Designing a nanobody against a Nitrospira STAS/SEC14 domain-containing protein

The target is a STAS/SEC14 domain-containing protein from Nitrospira: MSYNLKVIPISEFLRSDVTGVVDLKASRELLKGLIEICAKENLDRILIDGREASSSASTVDVWTLANDLGTLGLSRDYRVAVLNRPKDDFDRMAFLELCATNRGYQLRAFRGFEEAFTWLTAGDEVGE

The starting nanobody, numbered sequentially rather than by an antibody scheme, is: EVQLQASGGGFVQPGGSLRLSCAASGSGFSRLAIGWFRQAPGKEREFVSAISSGSNPKSYYADSVKGRFTISRDNSKNTVYLQMNSLRAEDTATYYCAPLKVSADSDDPDYWGQGTQVTVSS

A model of the two together, with the target as the first chain:
Amino acid sequence: MSYNLKVIPISEFLRSDVTGVVDLKASRELLKGLIEICAKENLDRILIDGREASSSASTVDVWTLANDLGTLGLSRDYRVAVLNRPKDDFDRMAFLELCATNRGYQLRAFRGFEEAFTWLTAGDEVGE
Amino acid sequence: EVQLQASGGGFVQPGGSLRLSCAASGSGFSRLAIGWFRQAPGKEREFVSAISSGSNPKSYYADSVKGRFTISRDNSKNTVYLQMNSLRAEDTATYYCAPLKVSADSDDPDYWGQGTQVTVSS
């Protein structure tokens, strides 16, 4: 493991601050753990702040993660926002967003906290 | 429901080029994100490239093909193309096109179809 995780439950969503280097295995463990905490706390909104993290996951790894979302416990009622700063990391999370939304999941990549927060706390959105 | 058919494979020498086609029948093609996948004998099926839907589609590539392969779509012909340049022996595989939502370990024939064989011989 070459990453660090800080999890902060907030009344509306679960916030996770990630630092270090994250590979496919760590990404699966992180997401599974956050979903388990959400189930216990009756939450269904997750913010993963990875602006101080980097990913060693390949494009193939990202697609593989998207195939596993349901197995990891993600349901279509959840909203997951992922924040990344470097272009390559953001582009990988945008690909995850594409793969996840094509499977009916609400997962979005953001560069800024304010946009992610707005989306996580907004009411239902349909095809806008 | 959209059904997809991959074609355009063949035999080519290293350094050569091929263009694969993924033709759609049915409705809804323009709203569909499409992926190219490949499987070599004895190996698991792997992701190659994807293209999103919409008026400004975005393209994605596996690291192993980035810079050599280009994905595009023509909604007027209900077709996605994969232009493969600078082909190498390790690109030898059966190539499939499918909606991006497909699982790599799915054996549903409606998702994968017959595929199209690409053979790069030295």

All structures and binding effects here are computed, not measured, and may be mistaken.

The first trial makes A33T/L100E, in the binder's CDR1 and CDR3 loops. The starting design has no reliable placement on the target, so neither old residue has assignable contacts. The variant's predicted interaction gains greatly in strength, and it becomes the running best. T33 hydrogen-bonds to target N102. E100 forms a salt bridge with target R103, hydrogen-bonds to W63, N102 and R103, and rests against W63 and C99. This polar network probably anchors the binder, though the trial cannot divide the credit between the substitutions.

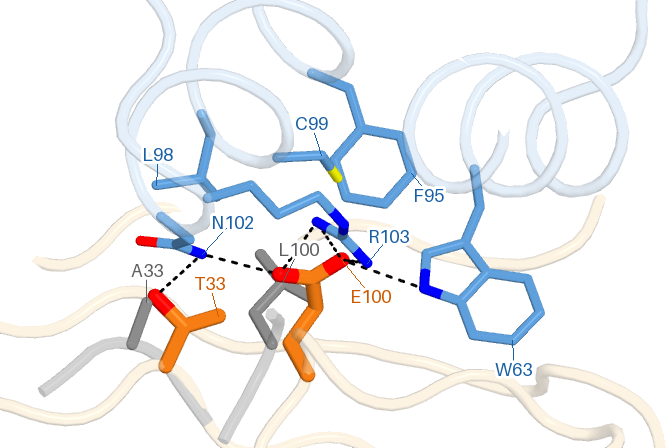
A33T/L100E near target W63, N102 and R103, with old side chains gray, new ones orange and target residues blue. Dashes in these pictures mark polar contacts in a single prediction; some don't hold up in repeat predictions, and the text doesn't count them.

E100L/K101Q replaces that glutamate and the neighbouring lysine, which lies against target N102 and R103. The pair is worth a look because it severely impairs predicted binding. No dependable binding position remains, plausibly because leucine cannot supply the carboxylate's charge or hydrogen bonds.

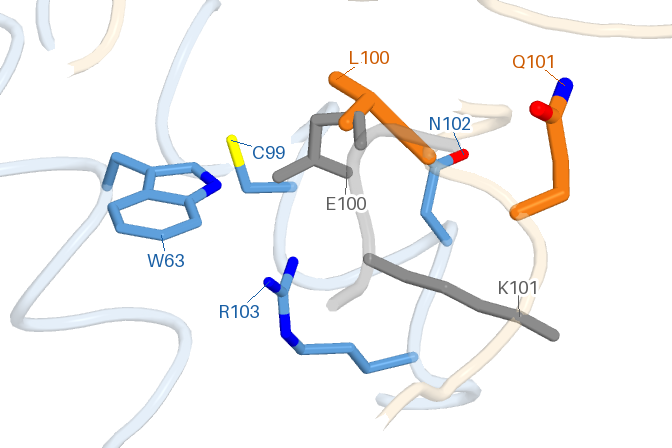
E100L/K101Q with target W63, C99, N102 and R103.

S52P/E100L combines the same leucine with a change in CDR2, where S52 touches target L98. The predicted effect is much weaker binding. P52 still meets L98, but L100 makes only a backbone hydrogen bond to target N102. Binder T33 trades its bond to N102 for contact with L98, and K101 leaves target R103. Losing the glutamate may therefore unsettle its neighbours, although proline could contribute.

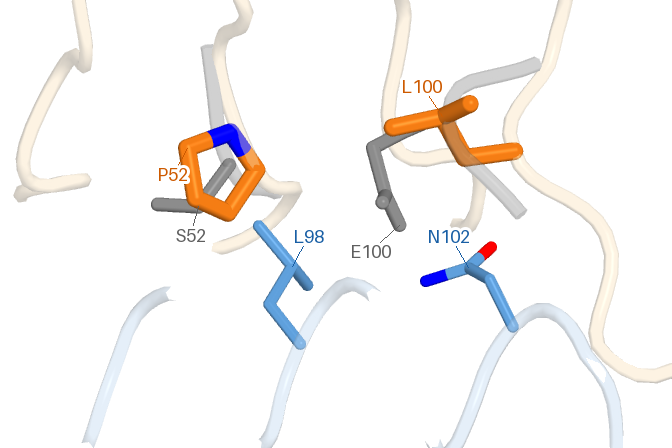
S52P/E100L with target L98 and N102, the old binder laid onto the new pose.

A104I enlarges a CDR3 alanine that touches target W63. For predicted binding, the substitution is beneficial, and it joins T33 and E100 in the running best. I104 meets the same tryptophan, and its larger hydrocarbon side chain probably covers more of the ring.

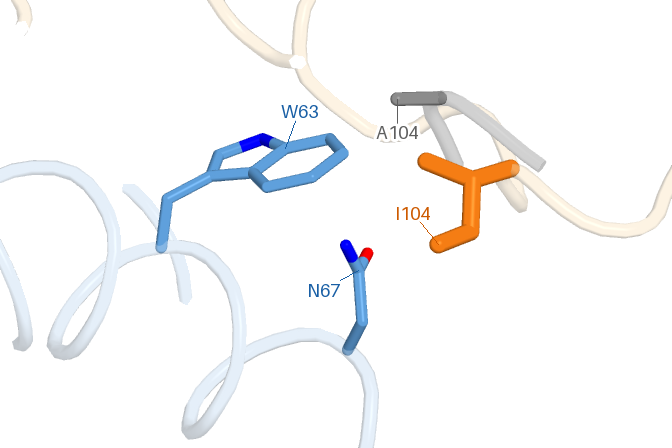
A104I beside target W63 and N67.

E100D/V102H shortens the acid paired with target R103 and replaces binder V102, which only grazes target N67. The modelled interaction loses much of its strength against the running best, and its geometry becomes uncertain. Aspartate keeps the charge but may not reach the same partners, or histidine may fit poorly.

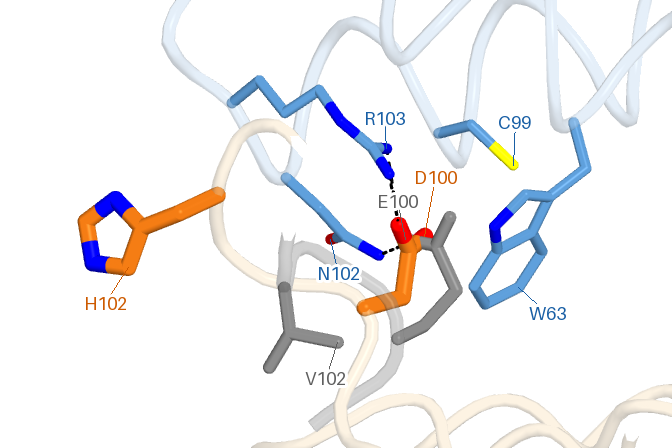
E100D/V102H with target W63, C99, N102 and R103.

T33Y/E100H changes both binder residues that hydrogen-bond to target N102. The pair sharply impairs predicted binding, leaving no trustworthy contacts to inspect. Tyrosine may be too large for threonine's place, and histidine offers no negative charge to target R103.

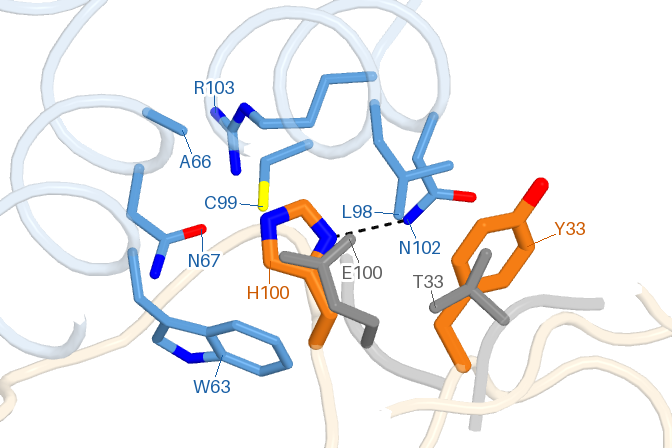
T33Y/E100H amid target residues including W63, L98, N102 and R103.

E100N/K101Q puts neutral amides in place of the two charged binder residues that meet target N102 and R103. Binding is expected to get far weaker, and the binder finds no clear position. Asparagine can hydrogen-bond, but its shorter reach and inability to form the salt bridge may explain the loss.

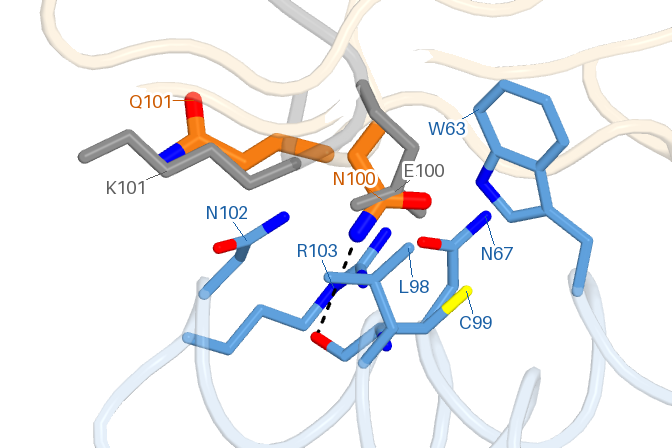
E100N/K101Q near target W63, C99, N102 and R103.

T33I/V102G removes the hydroxyl from the threonine bonded to target N102, along with the valine side chain that brushes target N67. For computed binding, this is very harmful, and no convincing complex forms. A lost hydrogen bond and a CDR3 loosened by glycine are both possible causes.

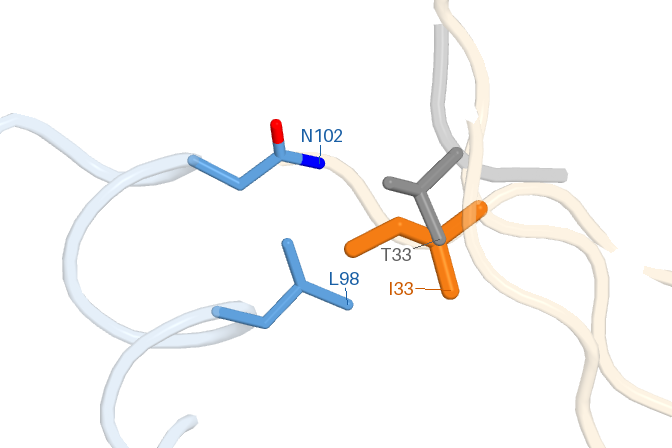
T33I beside target L98 and N102.

T33N changes only the threonine that hydrogen-bonds to target N102. The variant's predicted interaction falls far below the running best in strength, with no settled arrangement. Polarity alone is apparently insufficient here: asparagine carries its polar atoms farther from the backbone and lacks threonine's compact, branched shape.

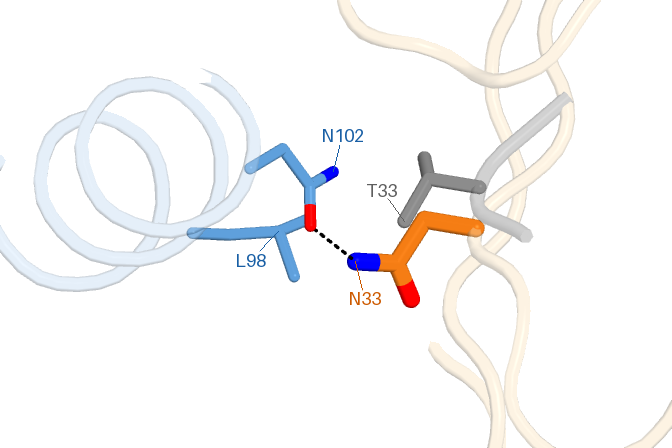
T33N beside target L98 and N102.

E100M/K101Q again alters the binder's salt-bridging glutamate and the lysine alongside target N102 and R103. It is instructive because it greatly impairs predicted binding. The new contacts cannot be placed, but methionine is long and flexible, which suggests that reach cannot replace a carboxylate. The accompanying K101Q keeps that reading tentative.

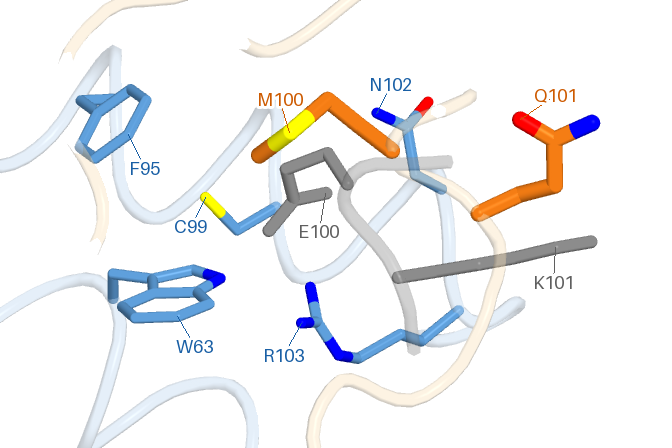
E100M/K101Q with target W63, F95, C99, N102 and R103.

T33I now comes alone, replacing a hydrogen-bond partner of target N102. The predicted effect is weaker binding. I33 sits against target L98 and N102, so its similar branching seems to preserve the fit without the bond. The drop is milder than with T33I/V102G, implying that glycine adds harm of its own there.

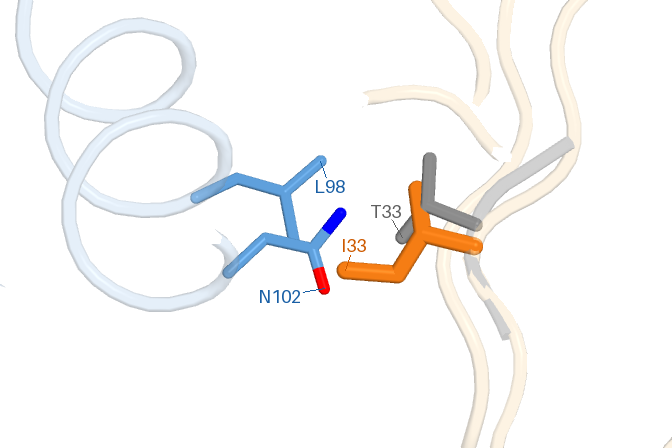
T33I with target L98 and N102.

T33A returns the same threonine, bonded to target N102, to the starting alanine. For predicted binding, the reversal is highly damaging. A33 scarcely reaches target L98 and N102. It gives up both the hydrogen bond and the packing that isoleucine offers, which probably explains the larger loss and supports a contribution from T33 in its own right.

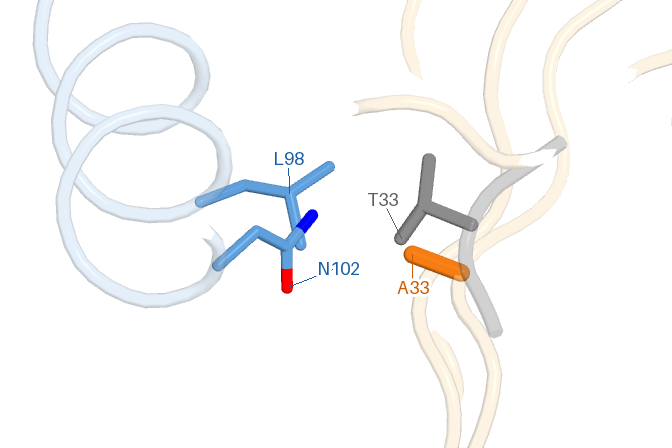
T33A with target L98 and N102.

I104S puts a small polar residue where the binder's isoleucine leans on target W63. The computed interaction loses a great deal of strength against the running best. S104 still touches W63, so the contact's presence does not explain the result. Taken together, alanine, isoleucine and serine suggest that the amount of nonpolar surface against the ring matters.

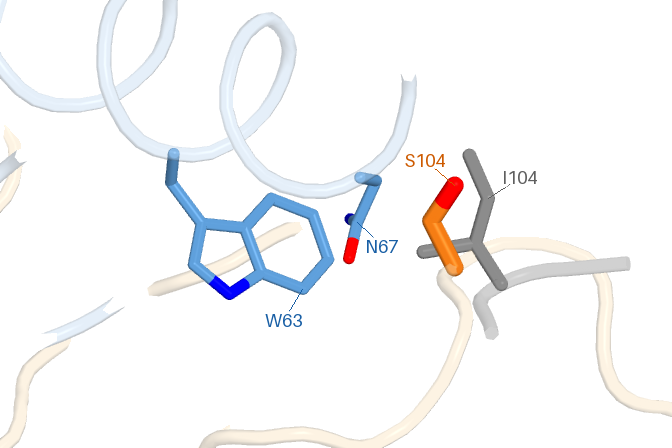
I104S beside target W63 and N67.

E100L/K101R replaces the glutamate paired with target R103 and swaps the lysine against target N102 and R103 for another positive residue. It deserves attention because it badly impairs predicted binding, with no reliable placement. Keeping the charge at binder position 101 does not rescue leucine, again pointing to the missing glutamate.

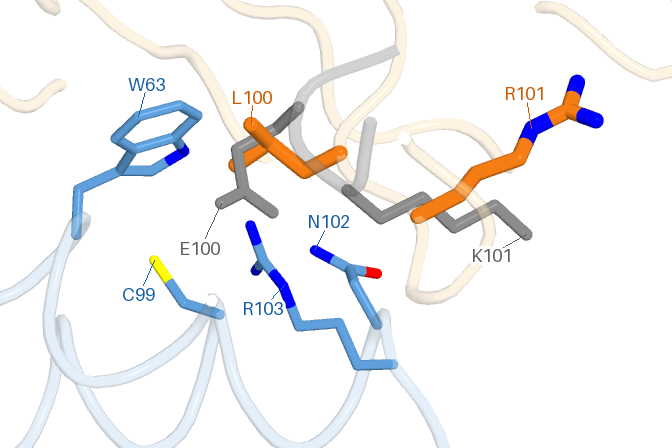
E100L/K101R with target W63, C99, N102 and R103.

T33A/K101L makes two binder residues nonpolar: the threonine bonded to target N102 and the lysine resting on N102 and R103. The computed effect is much weaker binding, and the complex is no longer well defined. Since T33A alone is already very costly, leucine's share is hard to judge.

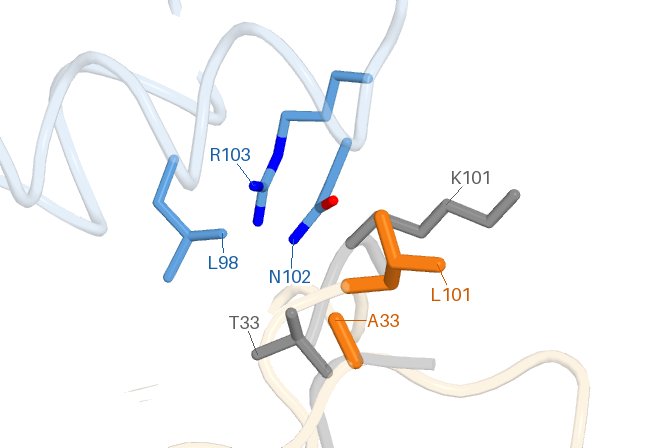
T33A/K101L with target L98, N102 and R103.

K101N/S103P changes that same lysine beside target N102 and R103, plus binder S103, which has no consistent target contact. For predicted binding, the pair is beneficial, and both substitutions are kept. N101 retains the lysine's contacts and adds a hydrogen bond to the backbone of target N102. P103 also makes no lasting contact but might stiffen CDR3. Either substitution, or both, could supply the gain.

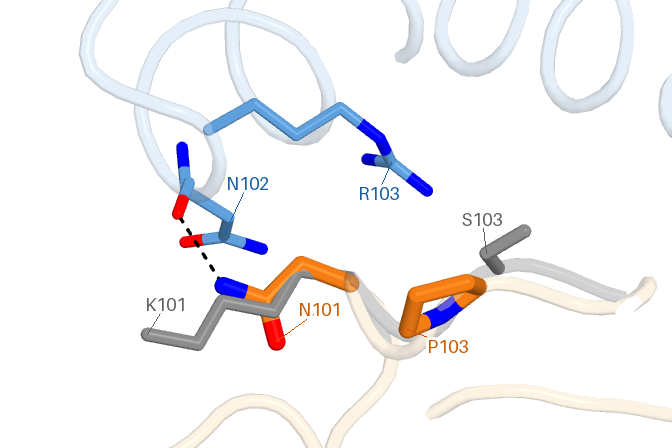
K101N/S103P beside target N102 and R103.

The best design overall carries A33T/L100E/K101N/S103P/A104I. It has a confidently modelled interface and is predicted to bind far better than the start: EVQLQASGGGFVQPGGSLRLSCAASGSGFSRLTIGWFRQAPGKEREFVSAISSGSNPKSYYADSVKGRFTISRDNSKNTVYLQMNSLRAEDTATYYCAPENVPIDSDDPDYWGQGTQVTVSS

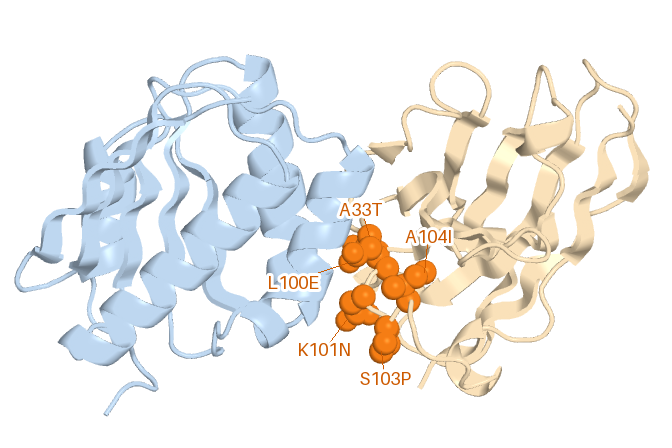
The whole final complex, with the target pale blue, the binder pale orange and side chains that differ from the start as orange spheres.

The predictions favor a binder that meets this largely helical site with precisely placed polar groups beside hydrophobic packing. At binder position 33 they favor threonine, bonded to target N102, over alanine, isoleucine or asparagine. At position 100 they favor glutamate, which links target W63, N102 and R103. Every variant replacing it is predicted to fare far worse, even with aspartate, although each also carries a second substitution. Asparagine at binder position 101, reaching the target backbone, is favored together with proline at 103.

For packing, the predictions favor a substantial nonpolar side chain, here isoleucine, at binder position 104 against target W63. Binder F37 and F47 also meet W63, F47 and Y60 meet target F95, and Y60 and S52 meet target L98, though no trial isolates their contributions. The changes to avoid, by these predictions, are removing the charge or reach of E100, disturbing the hydroxyl or shape of T33, putting a small residue at 104, and probably placing glycine at binder position 102.